The starting design is a 66-residue minibinder against a putative nickel-responsive regulator from the TACK group of archaea.

Target sequence: MFFVLRNKSQTLLDPNIEVESMGSIVRVGVTFPSELLSDFDRVITSMGYMSRSKAIQDTVRAFVNRQKWLASVKGKKAGSITMIYNHERRELESDLTVTQHHFGSVICATLHVHLSKDRCLETIAVRGDAEKIKRLVEKLKARRGVEEVRLNIFSI

Starting binder: DEEEEIAELAIELLLYLKNNNAEFKIDFNEDNFNDGEAEIILFLLAMGVASEFDEELFEKLKKFFQ

Structure prediction before any mutation:
Amino acid sequence: MFFVLRNKSQTLLDPNIEVESMGSIVRVGVTFPSELLSDFDRVITSMGYMSRSKAIQDTVRAFVNRQKWLASVKGKKAGSITMIYNHERRELESDLTVTQHHFGSVICATLHVHLSKDRCLETIAVRGDAEKIKRLVEKLKARRGVEEVRLNIFSI
Amino acid sequence: DEEEEIAELAIELLLYLKNNNAEFKIDFNEDNFNDGEAEIILFLLAMGVASEFDEELFEKLKKFFQ
Repeated sequence: MFFVLRNKSQTLLDPNIEVESMGSIVRVGVTFPSELLSDFDRVITSMGYMSRSKAIQDTVRAFVNRQKWLASVKGKKAGSITMIYNHERRELESDLTVTQHHFGSVICATLHVHLSKDRCLETIAVRGDAEKIKRLVEKLKARRGVEEVRLNIFSI
Repeated sequence: DEEEEIAELAIELLLYLKNNNAEFKIDFNEDNFNDGEAEIILFLLAMGVASEFDEELFEKLKKFFQ
């Protein structure tokens, strides 16, 4: 089953004028930075994908499934939070101080690695309540210059 | 002994970083640092680094928590 995207404009009086769906497939337009898309295409070709659309769908599905799983994680956990800064960040200690002030109860240790002039890696060993660990991840994702944040959680 | 193996893997990863001219610093949170937990904490740090640099090592480390 197949359909075409319709105008998504809405007014305050009719907020429900939305994309019409046939219930199985929706076409959408998206934009990518050109270098990101080029890198994506190169990677998925090396993985054996024959279709960019399929690779995007698999990527989005994996993201959704991980977010659903993460939402279900509860109780006392241990893990690591890893992030990379990809620009002019110079003072990792100021970031640690703010993080300790707000989330010290779940932070066990922090590893700071200078990868190059303009890239740093930070890994935080965490232990404690899963909801507080997830809040820390959200706080770190909101920081300027953070390219990615990876959370690995284990039961203890 | 799993505790020794975990420590050896963490040390190997830190040596990997050093051998690749990476500067690094570890800061322990004294309020949450337990003498009996140093190896597990180092292991968690190693997991984070491996997840970015060495997927094969990362998958190997994950097996200790299955």

Every structure and effect described here comes from computer prediction, not measurement.

The binder lays a strand along the edge of the target's sheet, making backbone hydrogen bonds to target Cys108, Thr110, His112 and His114. Its second helix covers the sheet's largely hydrophobic face, with binder Leu45 in the middle. Binder Asn29 and Asn32 hydrogen-bond to the backbone around target Gly104 to Ile107, while the third helix reaches target Asn152 and Phe154. All swaps are in the binder.

## Variant 1

The predicted affinity with Leu44→Thr + Ser51→Lys trails that of the starting design. In the binder's second helix, Thr44 keeps target Ala125 and Phe154 but trades Gly79 for Ser80. Where serine rested against target Arg150, lysine brings a like charge, and repulsion may contribute to the loss.

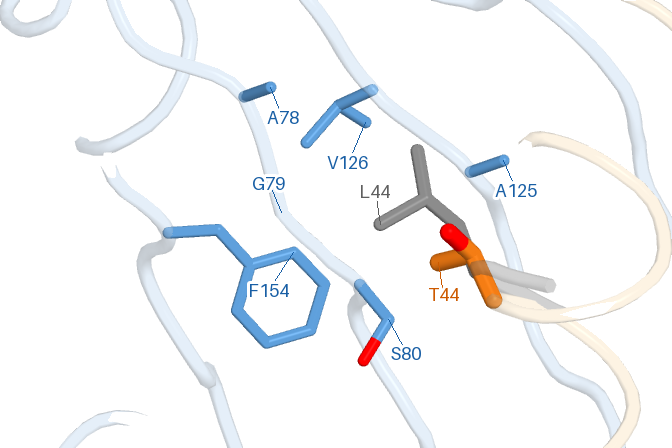
Leu44→Thr, with the old side chain gray, the new one orange, and target residues including Ser80, Ala125 and Phe154 blue. Each close-up shows one of several predicted models, with close polar atoms joined by dashes; the text follows the consensus of the predictions, so the two can differ.

## Variant 2

For Phe24→Ile + Ile26→Arg + Ile41→Met, the computed effect on binding is unfavorable. On the binder's strand, Ile24 loses target Val113 and Arg26 loses target Leu111, while Met41 in the helix still meets target Cys108. The backbone pairing also slips by two residues, suggesting that the strand's hydrophobic side chains hold it in register.

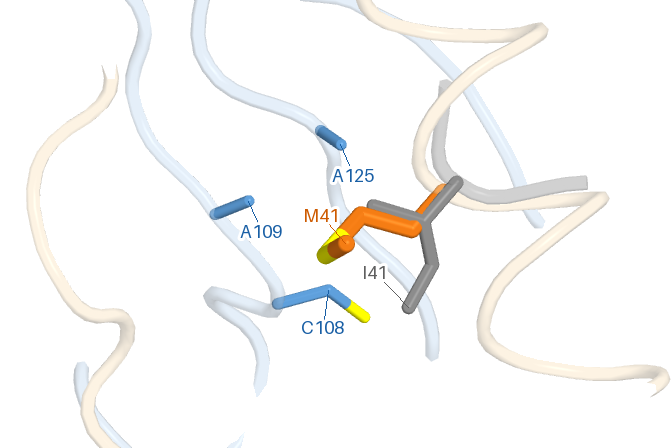
Ile41→Met beside target Cys108, Ala109 and Ala125.

## Variant 3

Asn32→Gly + Leu45→Ala is predicted to weaken binding. The complex is too uncertain for its new contacts to be read. The swaps remove an amide that bonded to the target backbone and a leucine that touched target Ala109, Leu111, Thr123 and Ala125, so a hollow in the interface is one possible cause.

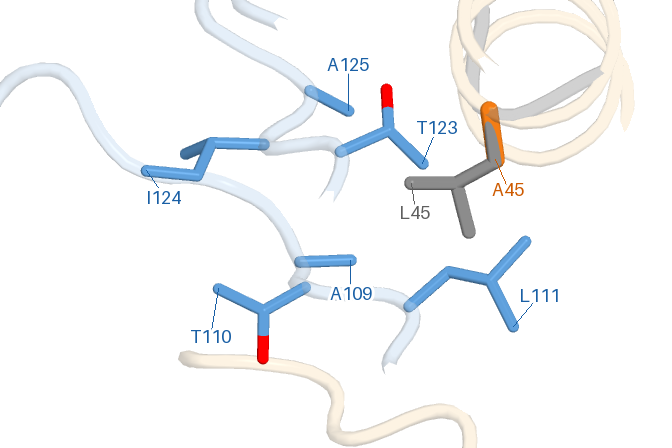
Leu45→Ala with target Ala109, Leu111, Thr123 and Ala125.

## Variant 4

Lys25→Ser + Leu44→Tyr + Glu52→Ile may, by prediction, make the binder hold the target more tightly. Binder Ile52 keeps target Thr82, Ile84 and Leu121, adds Arg150, and removes a negative charge near target Glu148. Binder Tyr44 lies against target Ala78 and Gly79, where small residues leave room for a ring, and Ser25 preserves the backbone bond to target His112. Any of the three could contribute, and all carry forward.

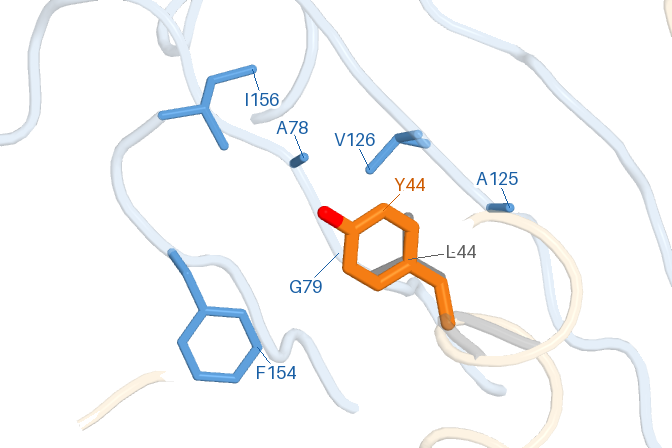
Leu44→Tyr among target Ala78, Gly79, Ala125 and Phe154.

## Variant 5

The modelled affinity with Glu23→Ala + Leu45→His + Phe65→Tyr falls below that of the best design so far. Binder Ala23 and Tyr65 retain target His114 and Phe154, respectively. Binder His45 touches more of the sheet than leucine did and hydrogen-bonds to target Thr123, but burying a polar ring may cost more than that bond repays.

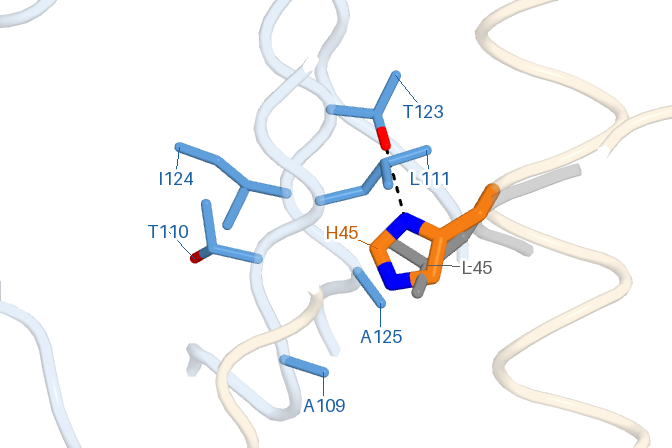
Leu45→His facing target Ala109, Leu111, Thr123 and Ala125.

## Variant 6

Ile41→Lys + Val49→Tyr has an unfavorable predicted effect on binding. Binder Lys41 still touches target Cys108, but puts a charge by a nonpolar contact. Binder Val49 only grazed target Leu111, Leu121 and Thr123, whereas tyrosine presses on Leu121. The charge or the extra bulk could be responsible.

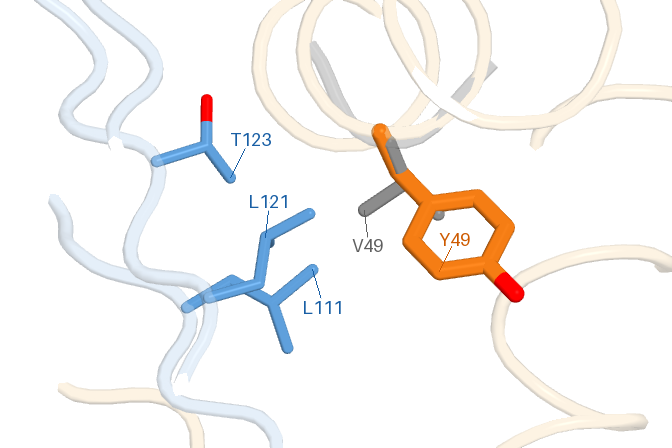
Val49→Tyr near target Leu111, Leu121 and Thr123.

## Variant 7

In the calculations, Ala22→Leu + Asp27→Lys is predicted to strengthen binding. Leu22, in the binder loop before the strand, settles against target Val113, which alanine hardly reached. Binder Lys27 keeps the backbone bond to target Thr110. Added hydrophobic contact is a plausible reason, though the charge reversal may also matter. Both swaps join the best design so far.

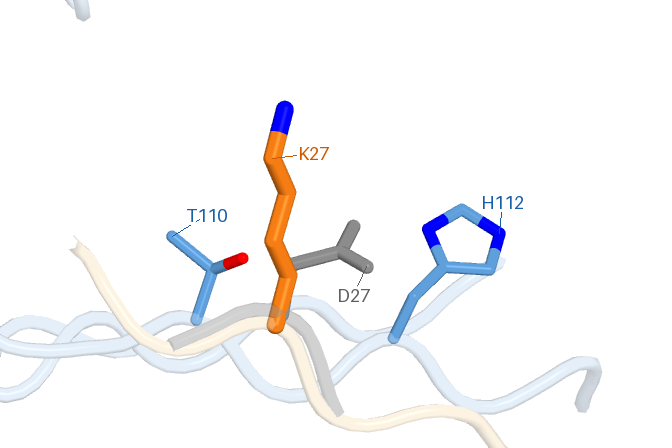
Asp27→Lys opposite target Thr110 and His112.

## Variant 8

Leu17→Ala + Asn32→His + Ile52→Leu is expected to leave the binder far weaker. Ala17, in its first helix, no longer reaches target Val113. Binder His32 bonds to the backbone of target Gly104 and Ser105 but loses the links to Ile107 and Arg127. Binder Leu52 keeps isoleucine's partners and adds target Arg150, so the visible losses lie at the other two sites.

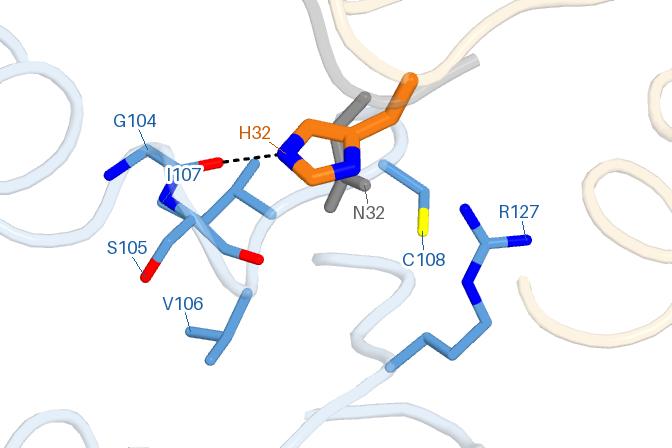
Asn32→His beside target Gly104, Ser105, Ile107 and Arg127.

## Variant 9

The computed affinity with Leu15→Thr + Phe43→Ala exceeds that of the best design so far. Neither helical position holds a lasting contact with the target, before or after. Elsewhere, binder Tyr44 gains target Ala125 and Phe154, and binder Met47 gains target Gly79. The effect looks indirect, perhaps a change in how the second helix settles. Both swaps carry forward.

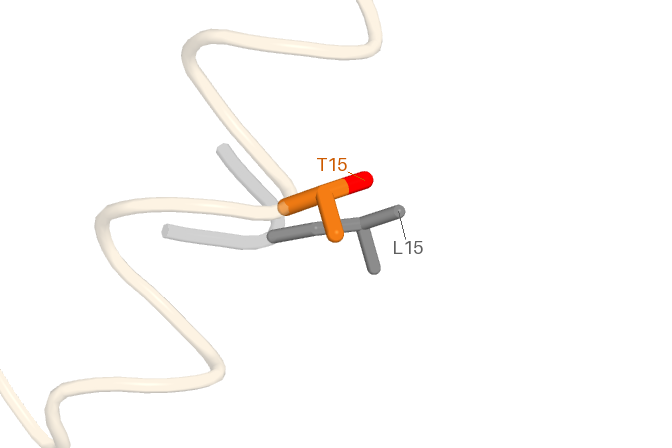
Leu15→Thr, with no target residue near enough to draw.

## Variant 10

For Leu22→Ile + Glu23→Asp + Ile52→Glu, the predicted effect is about neutral, and the swaps are not kept. Binder Ile22 only brushes target Val113, while Asp23 keeps its backbone bond to target His114. Binder Glu52 gives up target Thr82 and Ile84 but forms a salt bridge with Arg150, which may offset the lost packing. This cautions against crediting Ile52 alone for variant 4.

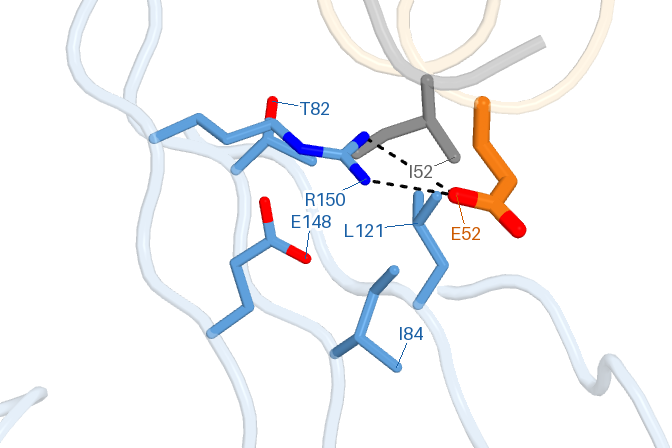
Ile52→Glu among target Thr82, Ile84, Leu121, Glu148 and Arg150.

## Variant 11

Glu23→Leu + Phe28→Tyr + Phe33→Leu is predicted to leave binding essentially unchanged, so the best design so far stands. Binder Leu23 still pairs with target His114 through the backbone, which needs no particular side chain. Binder Tyr28 keeps a ring on target Ala109, and Leu33 gives up only a glancing contact with target Cys108.

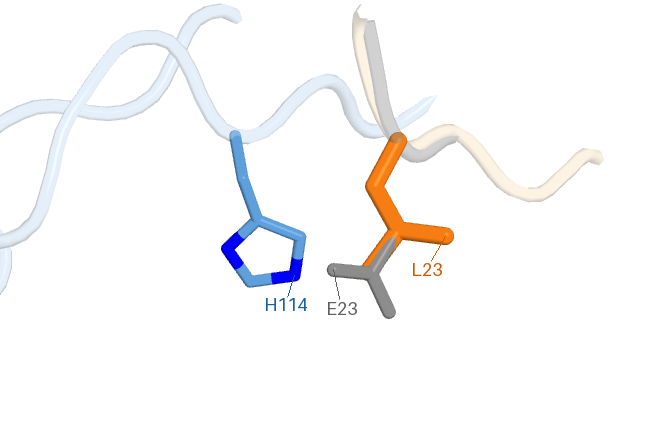
Glu23→Leu next to target His114.

## Variant 12

Asn29→Gln + Asn32→Glu + Tyr44→Ala may render the binder weaker, as modelled. In its loop, Gln29 stays paired with target Cys108 but loses the bonds to Gly104 and Ile107, and Glu32 loses steady contact altogether. Binder Ala44 no longer reaches target Ala78 or Phe154. Hydrogen bonding and packing shrink together, so their costs cannot be separated.

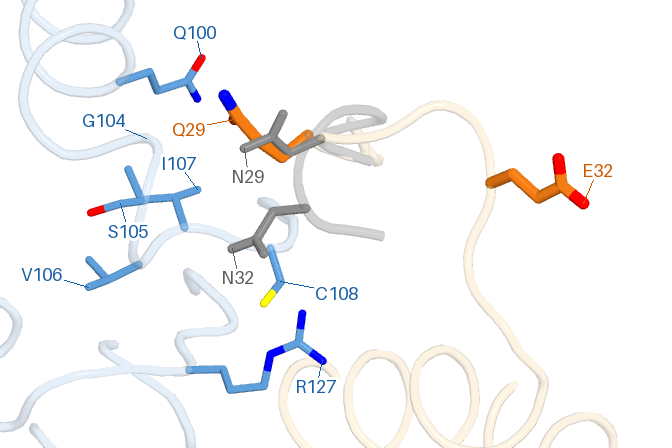
Asn29→Gln + Asn32→Glu by target Gly104, Ser105, Ile107, Cys108 and Arg127.

## Variant 13

The predicted affinity with Asn32→Gly + Phe53→Leu roughly equals that of the best design so far, which stays. Binder Gly32 loses its hydrogen bonds, Leu53 only skims target Leu115 and Leu121, and binder Glu37 loses its salt bridge to target Arg127. New contacts, such as binder Phe33 on target Cys108, may compensate. Tolerance of glycine here points to Leu45→Ala as the likelier cause in variant 3.

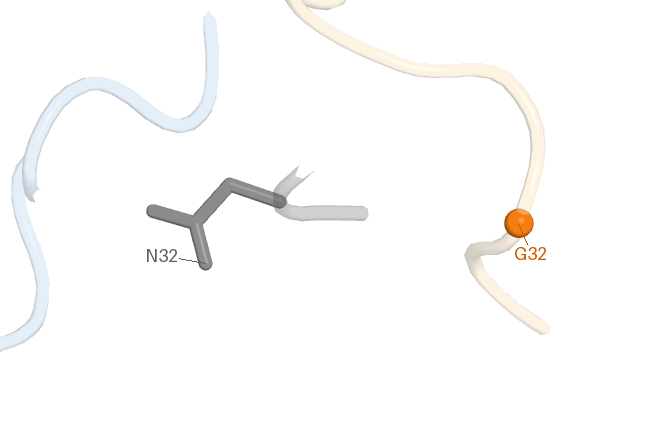
Asn32→Gly, with the old binder laid onto the new pose and no target residue near enough to draw.

## Variant 14

The computed effect of Leu22→Gln + Ile52→Ser + Phe53→Lys on binding is strongly unfavorable. Binder Gln22 still meets target Val113, but Ser52 and Lys53 largely let go of target Ile84, Leu115 and Leu121. Two polar side chains together probably leave this hydrophobic patch poorly covered.

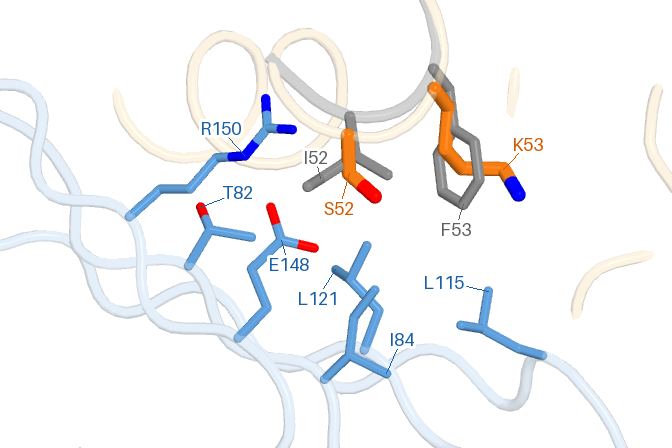
Ile52→Ser + Phe53→Lys over target Ile84, Leu115, Leu121 and Arg150.

## Variant 15

Ser25→Leu + Phe58→Val is predicted to weaken binding. Binder Leu25 maintains the backbone bond to target His112. In the third helix, Val58 falls short of target Asn152, and binder Phe53 and Met47 lose target Leu115 and Gly79, respectively. The large ring may support neighboring binder residues as well as touch the target.

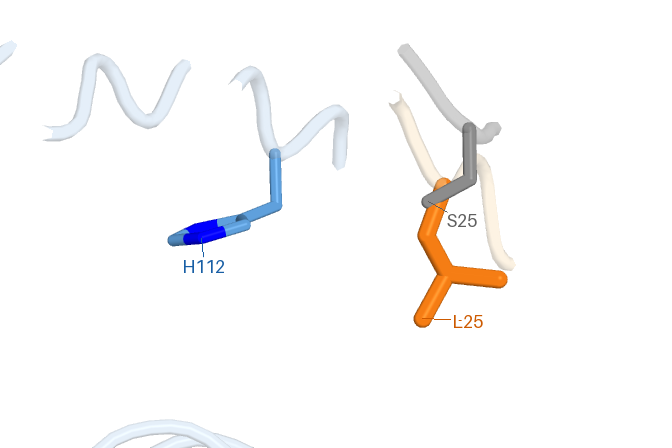
Ser25→Leu opposite target His112.

## Variant 16

Leu22→Phe + Ile52→Thr is expected to leave the binder about equally strong, and is not carried forward. Binder Phe22 adds target Leu115 to its Val113 contact, while the smaller Thr52 retains only target Leu121. A gain at one site may balance a loss at the other.

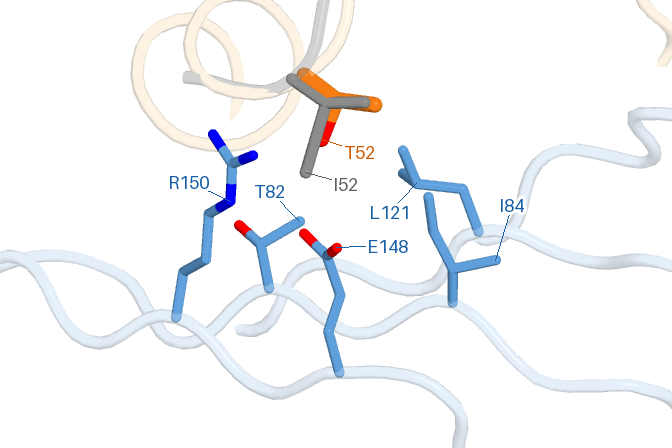
Ile52→Thr near target Thr82, Ile84, Leu121 and Arg150.

## Variant 17

The modelled affinity with Leu17→Met + Ser25→Val + Lys27→Tyr about matches that of the best design so far, which remains in place. Binder Met17 keeps target Val113 but loses Leu111. Binder Val25 and Tyr27 preserve their backbone bonds and both lean on target His112, with the tyrosine also reaching target Leu96. The added contacts bring no net gain in this combination.

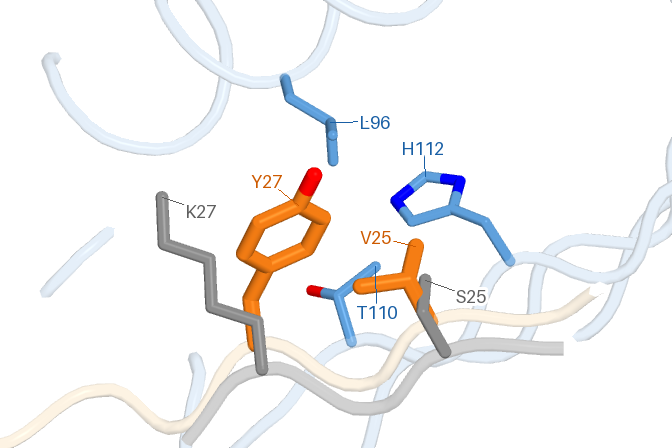
Ser25→Val + Lys27→Tyr with target Leu96, Thr110 and His112.

## Variant 18

Phe24→Leu + Phe58→Lys has a strongly unfavorable predicted effect. Binder Leu24 keeps target Leu111, but both it and binder Leu17 lose target Val113. Binder Lys58 replaces packing against target Asn152 with a hydrogen bond. That bond seems a poor substitute for two aromatic rings, consistent with variants 2 and 15.

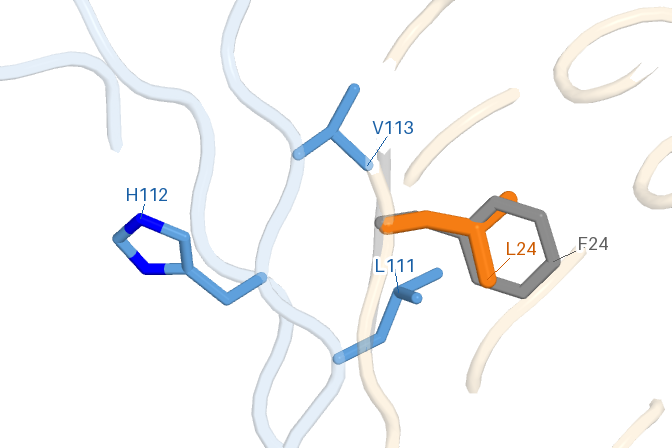
Phe24→Leu beside target Leu111, His112 and Val113.

## Variant 19

Leu17→Lys + Ile41→Leu is computed to weaken binding. Binder Lys17 leaves target Leu111 and Val113, a nonpolar pair probably ill suited to a charge. Binder Leu41 still meets target Cys108, although nearby Tyr44 loses target Ala125 and Phe154, so either swap could contribute.

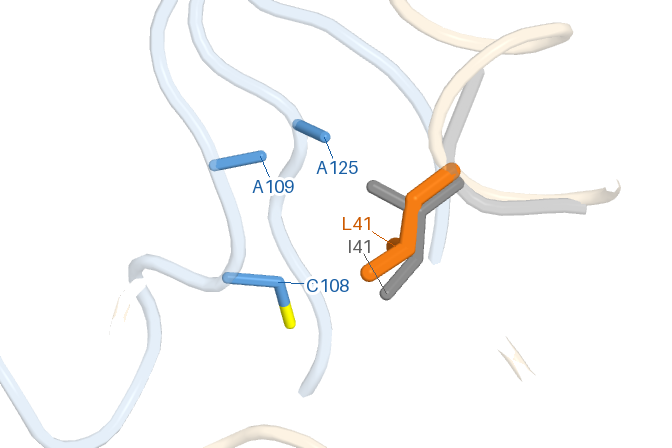
Ile41→Leu beside target Cys108, Ala109 and Ala125.

## The final design

The best design overall is variant 9, which carries Leu15→Thr + Ala22→Leu + Lys25→Ser + Asp27→Lys + Phe43→Ala + Leu44→Tyr + Glu52→Ile. It is predicted to bind far better than the start, and its interface is modelled with confidence.

Final binder: DEEEEIAELAIELLTYLKNNNLEFSIKFNEDNFNDGEAEIILAYLAMGVASIFDEELFEKLKKFFQ

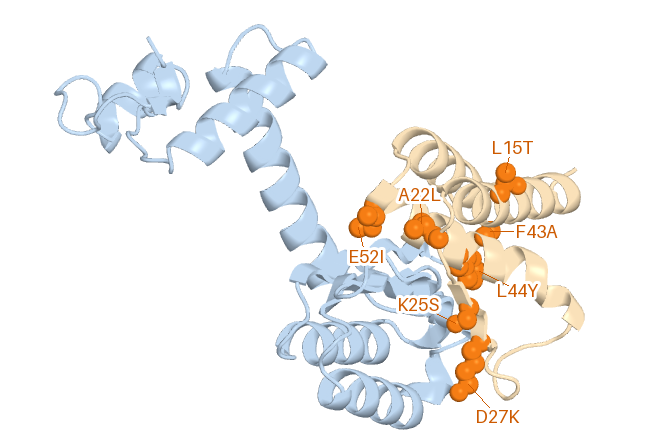
The whole final complex, with the target pale blue, the binder pale orange, and side chains that differ from the start as orange spheres.

## What this target wants

The predictions favor a binder that extends the target's sheet and covers its face with nonpolar side chains. Since swaps always come in groups, preferences at single positions are inferences.

Along the strand, binder positions 23, 25 and 27 pair through the backbone and accept varied side chains. Target Leu111 and Val113 appear to need a hydrophobic cover from the binder: an aromatic Phe24, Ile26, leucine or methionine at 17, and a sizeable nonpolar residue at 22. In the following loop, the favored design keeps Asn29 bonded to the target backbone, while Asn32 can give way to glycine in at least one setting.

On the binder's helices, the predictions favor Leu45 at the center, Ile41 by target Cys108, Tyr44 over target Ala78 and Gly79, and Phe58 by target Asn152. Binder Ile52 and Phe53 cover the patch around target Leu121, and position 52 tolerates glutamate or threonine with Phe53 in place. Positions away from the interface, such as 15 and 43, can matter too.

The predictions disfavor shrinking binder residues 24, 44, 45 or 58, making 52 and 53 polar together, and placing a positive charge at 51 beside target Arg150. They also disfavor charged or polar side chains at binder positions 17, 26, 41, 45 and 58, even where a new hydrogen bond forms.